# Substitutions in a minibinder against a Fic family protein

The target is a Fic family protein from Lactobacillaceae, or possibly one domain of it. Its site combines a largely hydrophobic helical face, a basic patch and an N-terminal strand.

Target sequence: MNKIMMNKTQPKNRNEKEISGYRDVLKLIHEQYDYIPITVNSILEMHKQLFAYTGSTWGGNFKDSDNQIVTKYADGREEVRFNPPKAFITPELVKNLCDAYNQAIQKDEISPLLLSGAFIFDFVSIHPFRDGNGRMSRLLMLLTMYKAGFDVGKYISIERSIEDTKTEYYQALKESSASWNDNQNDYLPFLD

Starting binder, 64 residues: LKLSIDSLEFLFYLMFFDDDDDTNVTAEIYYDDDGVTFHISADDDDDKPAVAWFAQLFKELVNQ

Predicted complex (target, then binder):
Amino acid sequence: MNKIMMNKTQPKNRNEKEISGYRDVLKLIHEQYDYIPITVNSILEMHKQLFAYTGSTWGGNFKDSDNQIVTKYADGREEVRFNPPKAFITPELVKNLCDAYNQAIQKDEISPLLLSGAFIFDFVSIHPFRDGNGRMSRLLMLLTMYKAGFDVGKYISIERSIEDTKTEYYQALKESSASWNDNQNDYLPFLD
Amino acid sequence: LKLSIDSLEFLFYLMFFDDDDDTNVTAEIYYDDDGVTFHISADDDDDKPAVAWFAQLFKELVNQ
């Protein structure tokens, strides 16, 4: 049995300008997804709108210098986790990704959920922006799923999935805690 | 097209931990040759669809 723990519990105040930009793009996707193609230009326009209130000069532009994905520890140390492709080839890589995604969707041979997963995985791996790659990945996930027809079923599924996810998390956490507190006759509900 | 379970940890980190953002997201993932179990939650309503999507993607890959 292998266990992976991933936890994002950083209490941070994202400023109002970034929150407003993110919510504007969420609204745009919700209302207009049919008119937003999966293309380089659409991705750049979404990124520009994401940062529209911040006054940034780099919003709406791919990175112009190489970047790294690092883990930043509380003591100030940084560890390089991944070196994305170089800035110079980033526009071509994003274009090729969009083209491949659109061809795969048109073939209708693979689940749109899996295609969305593969698209977003490649997007984050390219890491095409100076900032906002995580937020863009979540926005593009939403766009790809709406375009694939998850509107009505997604509303119902999201609400029930969120409740079920919280319930399963709480219940499994309770049972794991009881198991760790007892020594000999405990059971592991994740393994049962 | 291929996504592995190891790739999902990388994806999760980059979607939710990359750059500063205000999302509180928790995931516990258990896996072996027989199967995978996970629990994911988010506090912010804006990011609950992304968490639900990730959970659904994870379930689909495990069942492949």
């Amino acid at each position: 049995m292998n266990k992976i723990m991933m936890n994002k519990t950083q209490p941070k105040n994202r400023n109002e300008k970034e929150i407003s930009g993110y919510r504007d793009v969420l609204k745009l996707i919700h209302e207009q997804y049919d008119y937003i193609p999966i293309t380089v230009n659409s991705i750049l326009e979404m990124h520009k709108q994401l940062f529209a209130y911040t006054g940034s000069t780099w919003g709406g532009n791919f990175k112009d210098s190489d970047n790294q994905i690092v883990t930043k520890y509380a003591d100030g140390r940084e560890e390089v986790r991944f070196n994305p492709p170089k800035a110079f080839i980033t526009p071509e890589l994003v274009k090729n990704l969009c083209d491949a995604y659109n061809q795969a969707i048109q073939k209708d041979e693979i689940s749109p959920l899996l295609l969305s997963g593969a698209f977003i995985f490649d997007f984050v791996s390219i890491h095409p922006f100076r900032d906002g790659n995580g937020r863009m990945s979540r926005l593009l996930m939403l766009l790809t799923m709406y375009k694939a027809g998850f509107d009505v079923g997604k509303y119902i599924s999201i609400e029930r999935s969120i409740e079920d996810t919280k319930t399963e998390y709480y219940q499994a956490l309770k049972e794991s805690s009881a198991s760790w507190n007892d020594n000999q006759n405990d059971y592991l509900p994740f393994l049962d | 097209l291929k996504l592995s379970i190891d790739s999902l940890e990388f994806l999760f980190y980059l979607m939710f931990f990359d750059d500063d953002d205000d999302t509180n997201v928790t995931a516990e993932i258990y896996y072996d040759d027989d199967g995978v179990t996970f629990h994911i939650s988010a506090d912010d309503d804006d990011d609950k669809p992304a968490v639900a999507w990730f959970a659904q993607l994870f379930k689909e890959l495990v069942n492949q």

The binder lays its two helices against the helical face and pairs its first strand with the target's. An aspartate-rich loop between the first helix and that strand approaches the basic patch. All structures and binding effects here are computed, not measured, and may be mistaken.

## The strand pairing and the helical face

The first design is S7N+Y30E. Binder Ser7, in the first helix, rests on target Phe121, while Tyr30, in the paired strand, lies against target Lys3. In this variant the predicted interaction is preserved, and the starting sequence remains the working design. Both new residues keep those partners, and binder Glu30 and Glu28 form salt bridges with target Lys3. The pose shifts and binder Leu1 loses some packing, which may offset any gain.

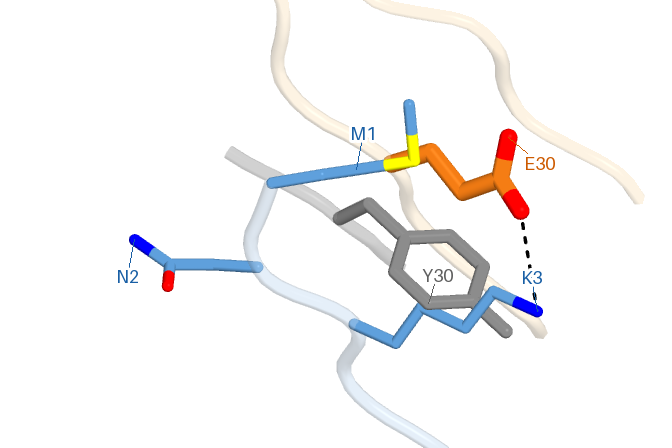
Y30E beside target Met1, Asn2 and Lys3, with the old side chain gray, the new one orange and target residues blue. These views use one predicted model apiece and draw its polar contacts as dashes; the discussion ignores those that don't recur across predictions.

E9L replaces a first-helix glutamate that has no steady partner on the target. The prediction amounts to a neutral change, and it is not kept. Leu9 only grazes target Met6, probably burying too little surface to matter.

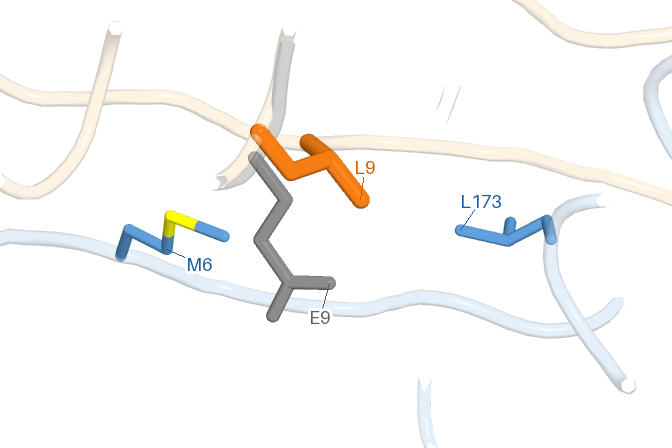
E9L with target Met6 and Leu173.

T23N+L57N alters binder Thr23, whose loop backbone hydrogen-bonds to target Lys8, and second-helix Leu57, which sits on target Leu113, Leu114 and Gly117. Should the binder carry both, its affinity is expected to fall. Asn23 still bonds to Lys8, but in the shifted pose Asn57 reaches only Leu113. A polar amide plausibly suits this greasy patch poorly, though neither substitution is tested alone.

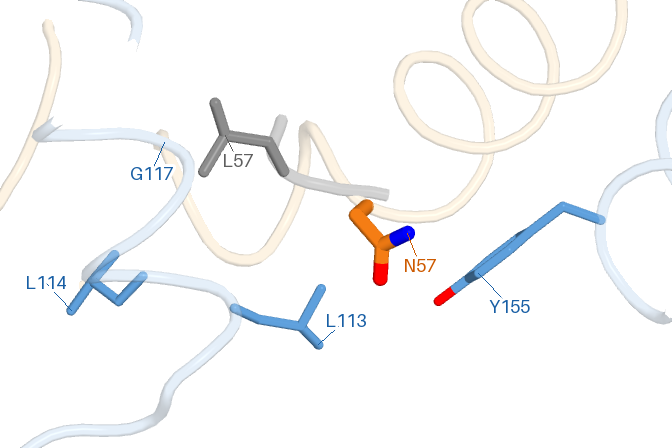
L57N with target Leu113, Leu114, Gly117 and Tyr155.

Q64Y changes the binder's C-terminal glutamine, which just brushes target Leu114. In this variant the modelled interaction is weakened. The binder cannot be placed reliably, and so marginal an original contact does not explain why.

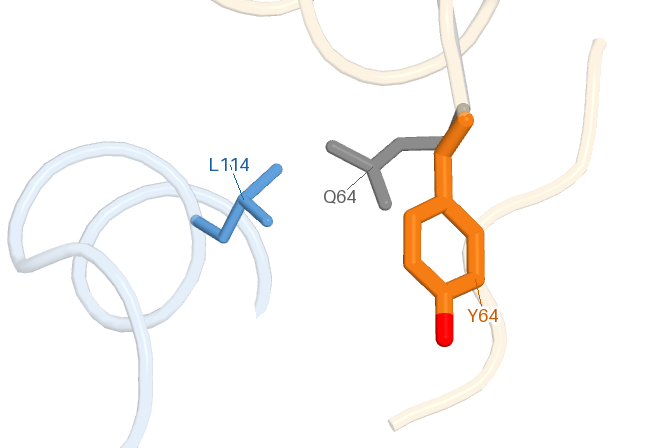
Q64Y overlaid on the earlier pose, near target Leu114.

In L14Y+E28P, the residues replaced are first-helix Leu14, nestled against target Ile69 and Val124, and strand residue Glu28, which touches target Met5. The computed result is a large setback, with no trustworthy binding geometry. Tyrosine may be too bulky for the leucine's place, and proline, with its constrained backbone and missing amide hydrogen, may distort the strand. Either could be responsible.

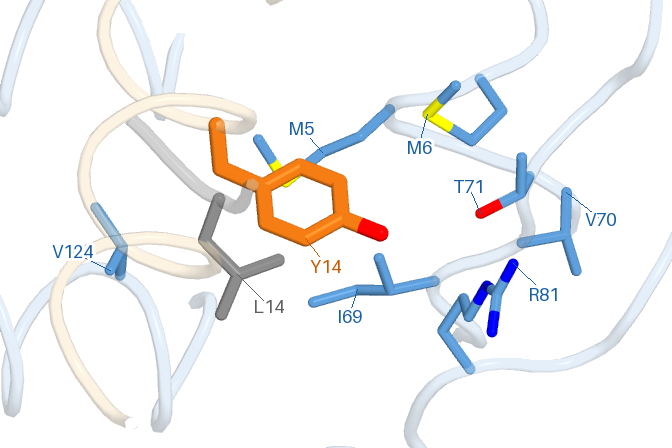
L14Y among target residues including Ile69, Val70 and Val124.

Y31F removes the hydroxyl from binder Tyr31, which pairs backbone to backbone with target Asn2 and leans on Asn2 and Ile4. With this substitution, predicted affinity holds steady, and the working design keeps tyrosine. Phe31 retains the Asn2 contacts and trades Ile4 for target Tyr170, suggesting that the hydroxyl is dispensable.

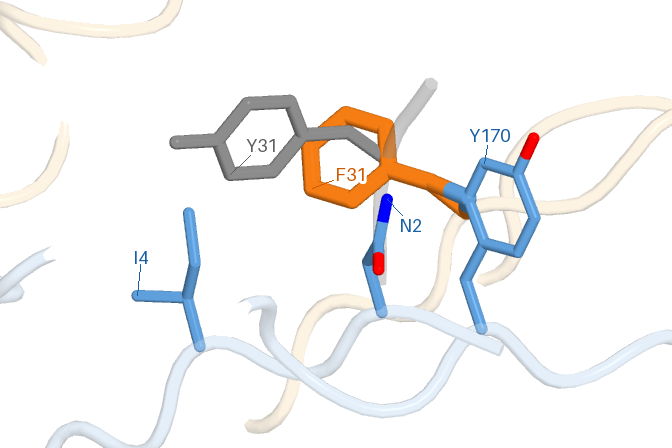
Y31F with target Asn2, Ile4 and Tyr170.

F17L+I29F involves the same target strand. Binder Phe17 ends the first helix against target Asn7 and Lys8, while binder Ile29 pairs with the backbone of target Ile4 and touches Met6. In this variant the predicted interaction is greatly strengthened, and it becomes the working design.

Leu17 now lies on target Met6 and Asn7, and Phe29 keeps the isoleucine's partners. The pose shifts, bringing binder Glu28 into a salt bridge with target Lys3 and binder Val36 onto target Tyr169. A smaller side chain at one position and a larger at the other may fit more snugly around Met6, but the credit belongs to the pair.

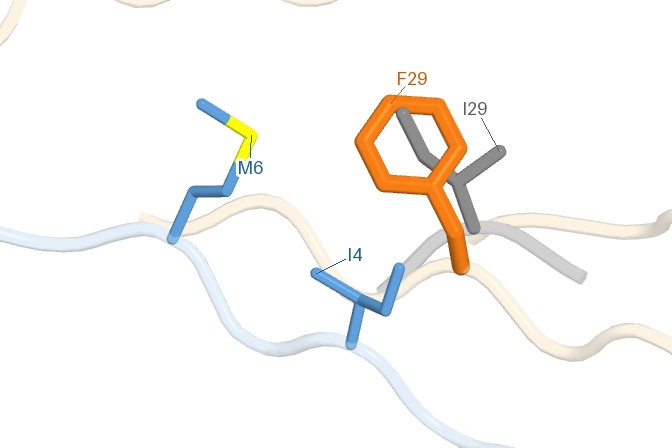
I29F with target Ile4 and Met6.

## The acidic loop, the second strand and the adjoining helices

D19F+L61F is made on this new background. Here binder Asp19 tucks against target Gly132 and Gly134, hydrogen-bonds to the backbone of Gly134 and Arg135, and forms a salt bridge with Arg135, despite the like charge of target Asp131 nearby. Binder Leu61 touches target Leu114. The prediction is a severe setback, and no dependable pose emerges. A phenyl ring cannot replace a carboxylate's polar bonds, which seems the likeliest cause, although crowding at position 61 may contribute.

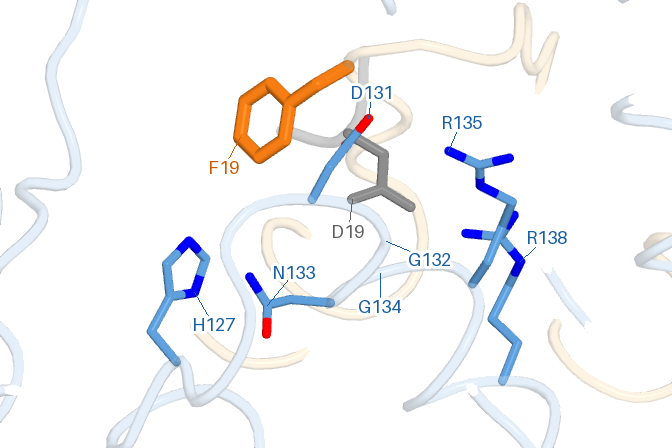
D19F overlaid on the earlier pose, with target His127, Asp131 through Arg135, and Arg138.

T23S+V36A trims binder Thr23, now hydrogen-bonded to target Arg14 and Arg138, and second-strand Val36, which rests on target Tyr169. Should the binder carry these, its computed affinity drops. Ser23 exchanges the arginines for a backbone bond to target Lys8, and Ala36 exchanges Tyr169 for a backbone bond to target Asp164. New packing appears elsewhere, but apparently does not make up for what is lost.

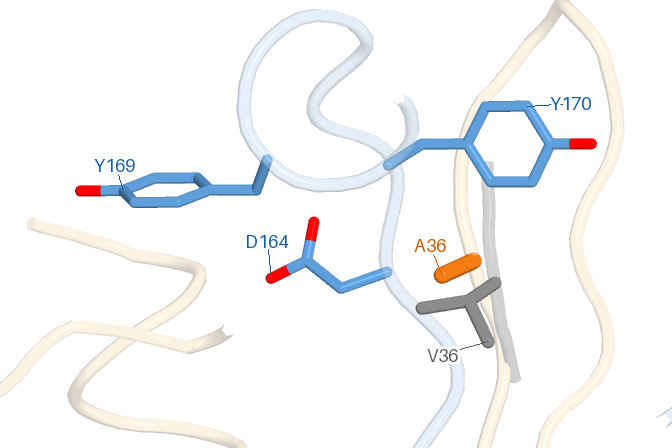
V36A with target Asp164, Tyr169 and Tyr170.

Y13P+F38Y changes the first helix and second strand. Binder Tyr13 contacts target Met6, Ile69 and Trp180 and hydrogen-bonds to the backbone of Val70, whereas binder Phe38 has no consistent target contact. In this variant the interaction is predicted to weaken. Pro13 merely skims target Arg81, Tyr38 remains unengaged, and the pose moves. Losing the aromatic contacts and putting proline into a helix probably both hurt, though an effect of Tyr38 cannot be excluded.

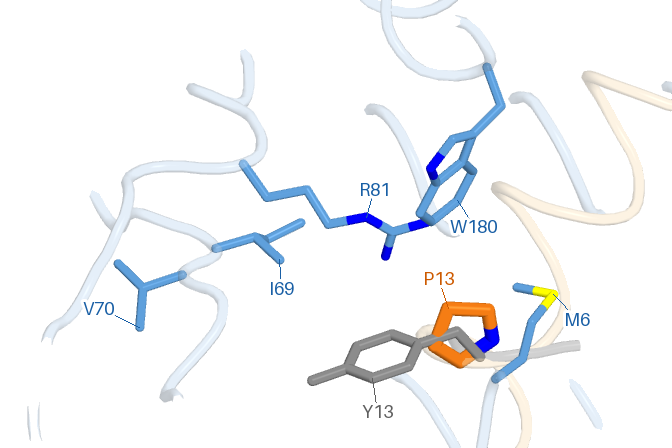
Y13P with target Met6, Ile69, Val70, Arg81 and Trp180.

## Along the second helix

D46E lengthens binder Asp46, which forms a salt bridge with target Arg23 and touches Leu26. The modelled result is an improvement, and D46E joins F17L+I29F in the working design. Glu46 keeps the salt bridge but leaves Leu26. Elsewhere, binder Asp20 and Asp22 engage target Lys12 and binder Ala52 meets target Ile162, while packing against target Tyr169 is lost. The extra methylene may let the binder settle differently without breaking the ion pair, but the local contacts alone do not explain the gain.

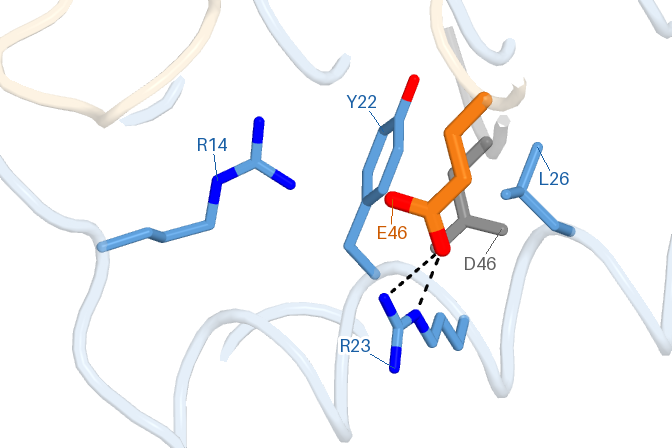
D46E with target Arg14, Tyr22, Arg23 and Leu26.

D45E+Q56E replaces binder Asp45, which has no regular target partner, and Gln56, which lies on target Leu113. With both in place, affinity is expected to decline. Glu45 still finds no partner, and Glu56 makes only glancing contact with target Leu113 and Tyr155. A carboxylate is harder to strip of water than an amide, so it may be less suited to the rim of this hydrophobic patch.

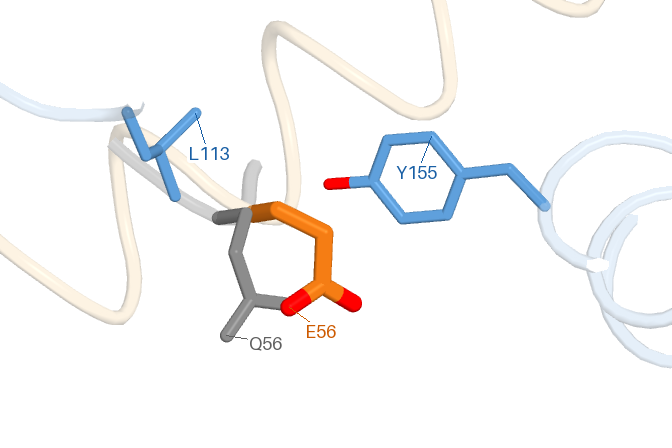
Q56E with target Leu113 and Tyr155.

## Beside the target's N-terminal strand

L17D revisits binder Leu17, which now covers target Met6, Asn7 and Lys8. In this variant the computed interaction is weakened. Asp17 holds no steady contact, even with the lysine, and as the pose shifts binder Phe12 also leaves Met6. Since phenylalanine and leucine both pack here, the position appears to call for a nonpolar side chain.

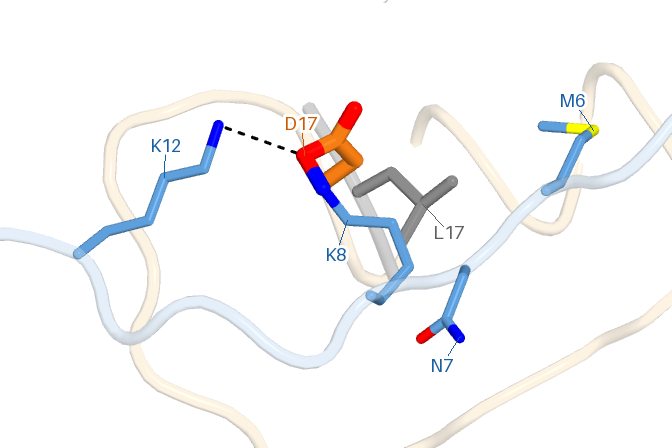
L17D with target Met6, Asn7, Lys8 and Lys12.

Y31K returns to binder Tyr31, still lying against target Asn2 and Ile4. In sum, it is a predicted setback. Lys31 preserves the backbone bond to Asn2 but loses the side-chain packing. Given that phenylalanine is tolerated on the starting background, the ring's packing seems to be what matters.

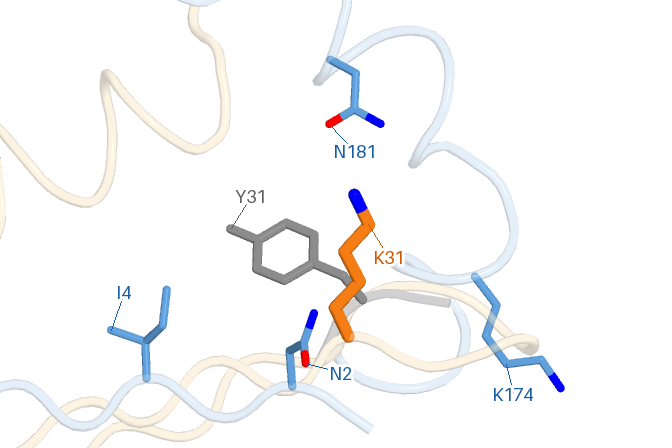
Y31K with target Asn2, Ile4, Lys174 and Asn181.

## The early turns of the second helix

A50R enlarges binder Ala50, which sits against target Arg138. Should the binder carry it, predicted affinity falls sharply. Arg50 packs against target Arg138 and Met141, but brings its positive charge close to that of Arg138. The pose shifts and contacts near the binder's N-terminus rearrange. Repulsion and bulk are both plausible causes.

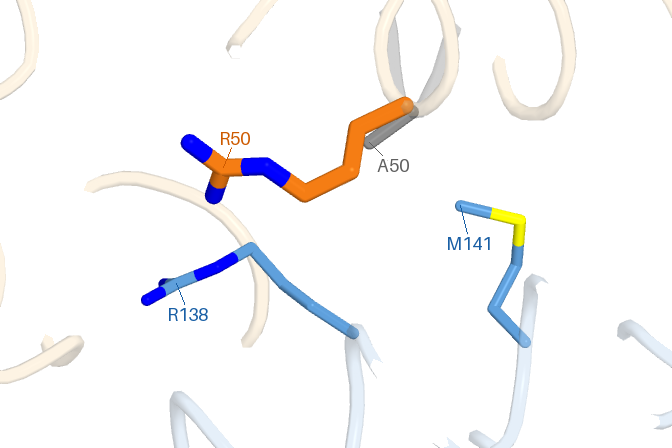
A50R with target Arg138 and Met141.

K48L replaces binder Lys48, which scarcely reaches target Ile162. In this variant the modelled interaction is preserved, and the substitution is not carried forward. Leu48 meets target Ile156 and binder Pro49 meets target Val152, while binder Ala52 moves from target Ile162 to Tyr155. Backbone hydrogen bonds to target Lys12 and Tyr187 disappear, so gains and losses may cancel.

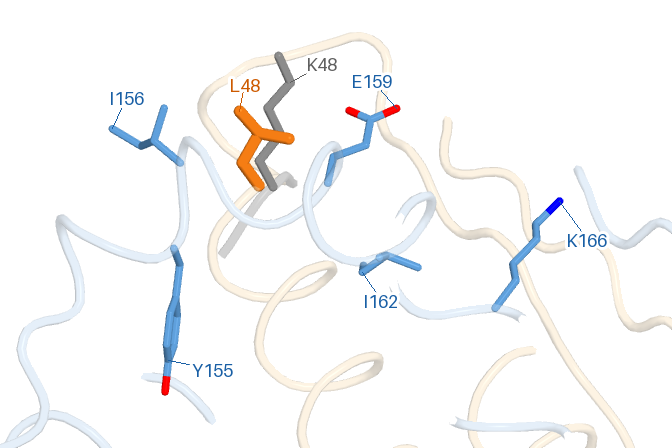
K48L with target Tyr155, Ile156, Glu159, Ile162 and Lys166.

## The whole interface

The best design carries F17L+I29F+D46E. It is predicted to bind far better than the starting binder, with a confidently modelled interface.

Final sequence: LKLSIDSLEFLFYLMFLDDDDDTNVTAEFYYDDDGVTFHISADDDEDKPAVAWFAQLFKELVNQ

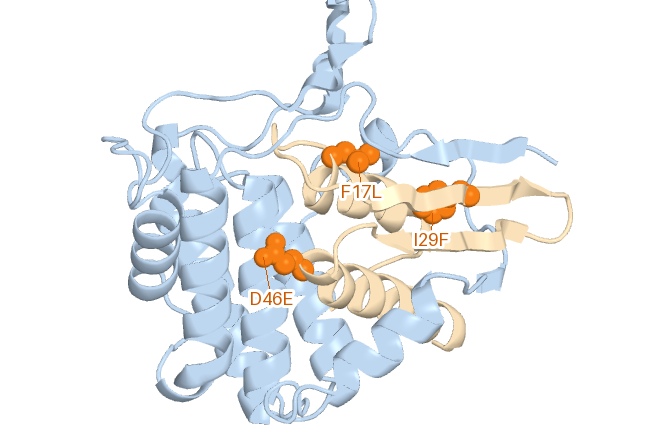
The final complex, with the target pale blue, the binder pale orange and the side chains from F17L+I29F+D46E as orange spheres.

The predictions favor a binder that covers the helical face with hydrophobic side chains. Binder Phe10, Leu11, Leu14 and Met15 together cover target Ile120, Phe121 and Val124, while binder Trp53, Leu57 and Leu61 cover the patch around target Leu113 and Leu114. Several of these, including Trp53, are never substituted, so their importance is inferred from contacts alone.

Along the target's N-terminal strand, the models favor backbone pairing through binder positions 27, 29 and 31, supported by side-chain packing. That means Leu17 together with Phe29 around target Met6, an aromatic ring at binder position 31, and probably tyrosine at 13.

Facing the target's basic residues, they favor acids: binder Asp19 at target Arg135, binder Asp21 among target Lys8, Arg14, Arg135 and Arg138, and glutamate over aspartate at binder position 46, opposite target Arg23. Binder position 50 is probably best left small and uncharged.

The clearest things to avoid, by these predictions, are arginine at binder position 50, aspartate at 17 and lysine at 31. Paired substitutions also argue, less directly, against proline in the first helix or paired strand, aromatic bulk at 14 or 19, a negative charge at 56 and a polar residue at 57. Extra contacts at the periphery bring no clear predicted benefit when others are lost in exchange.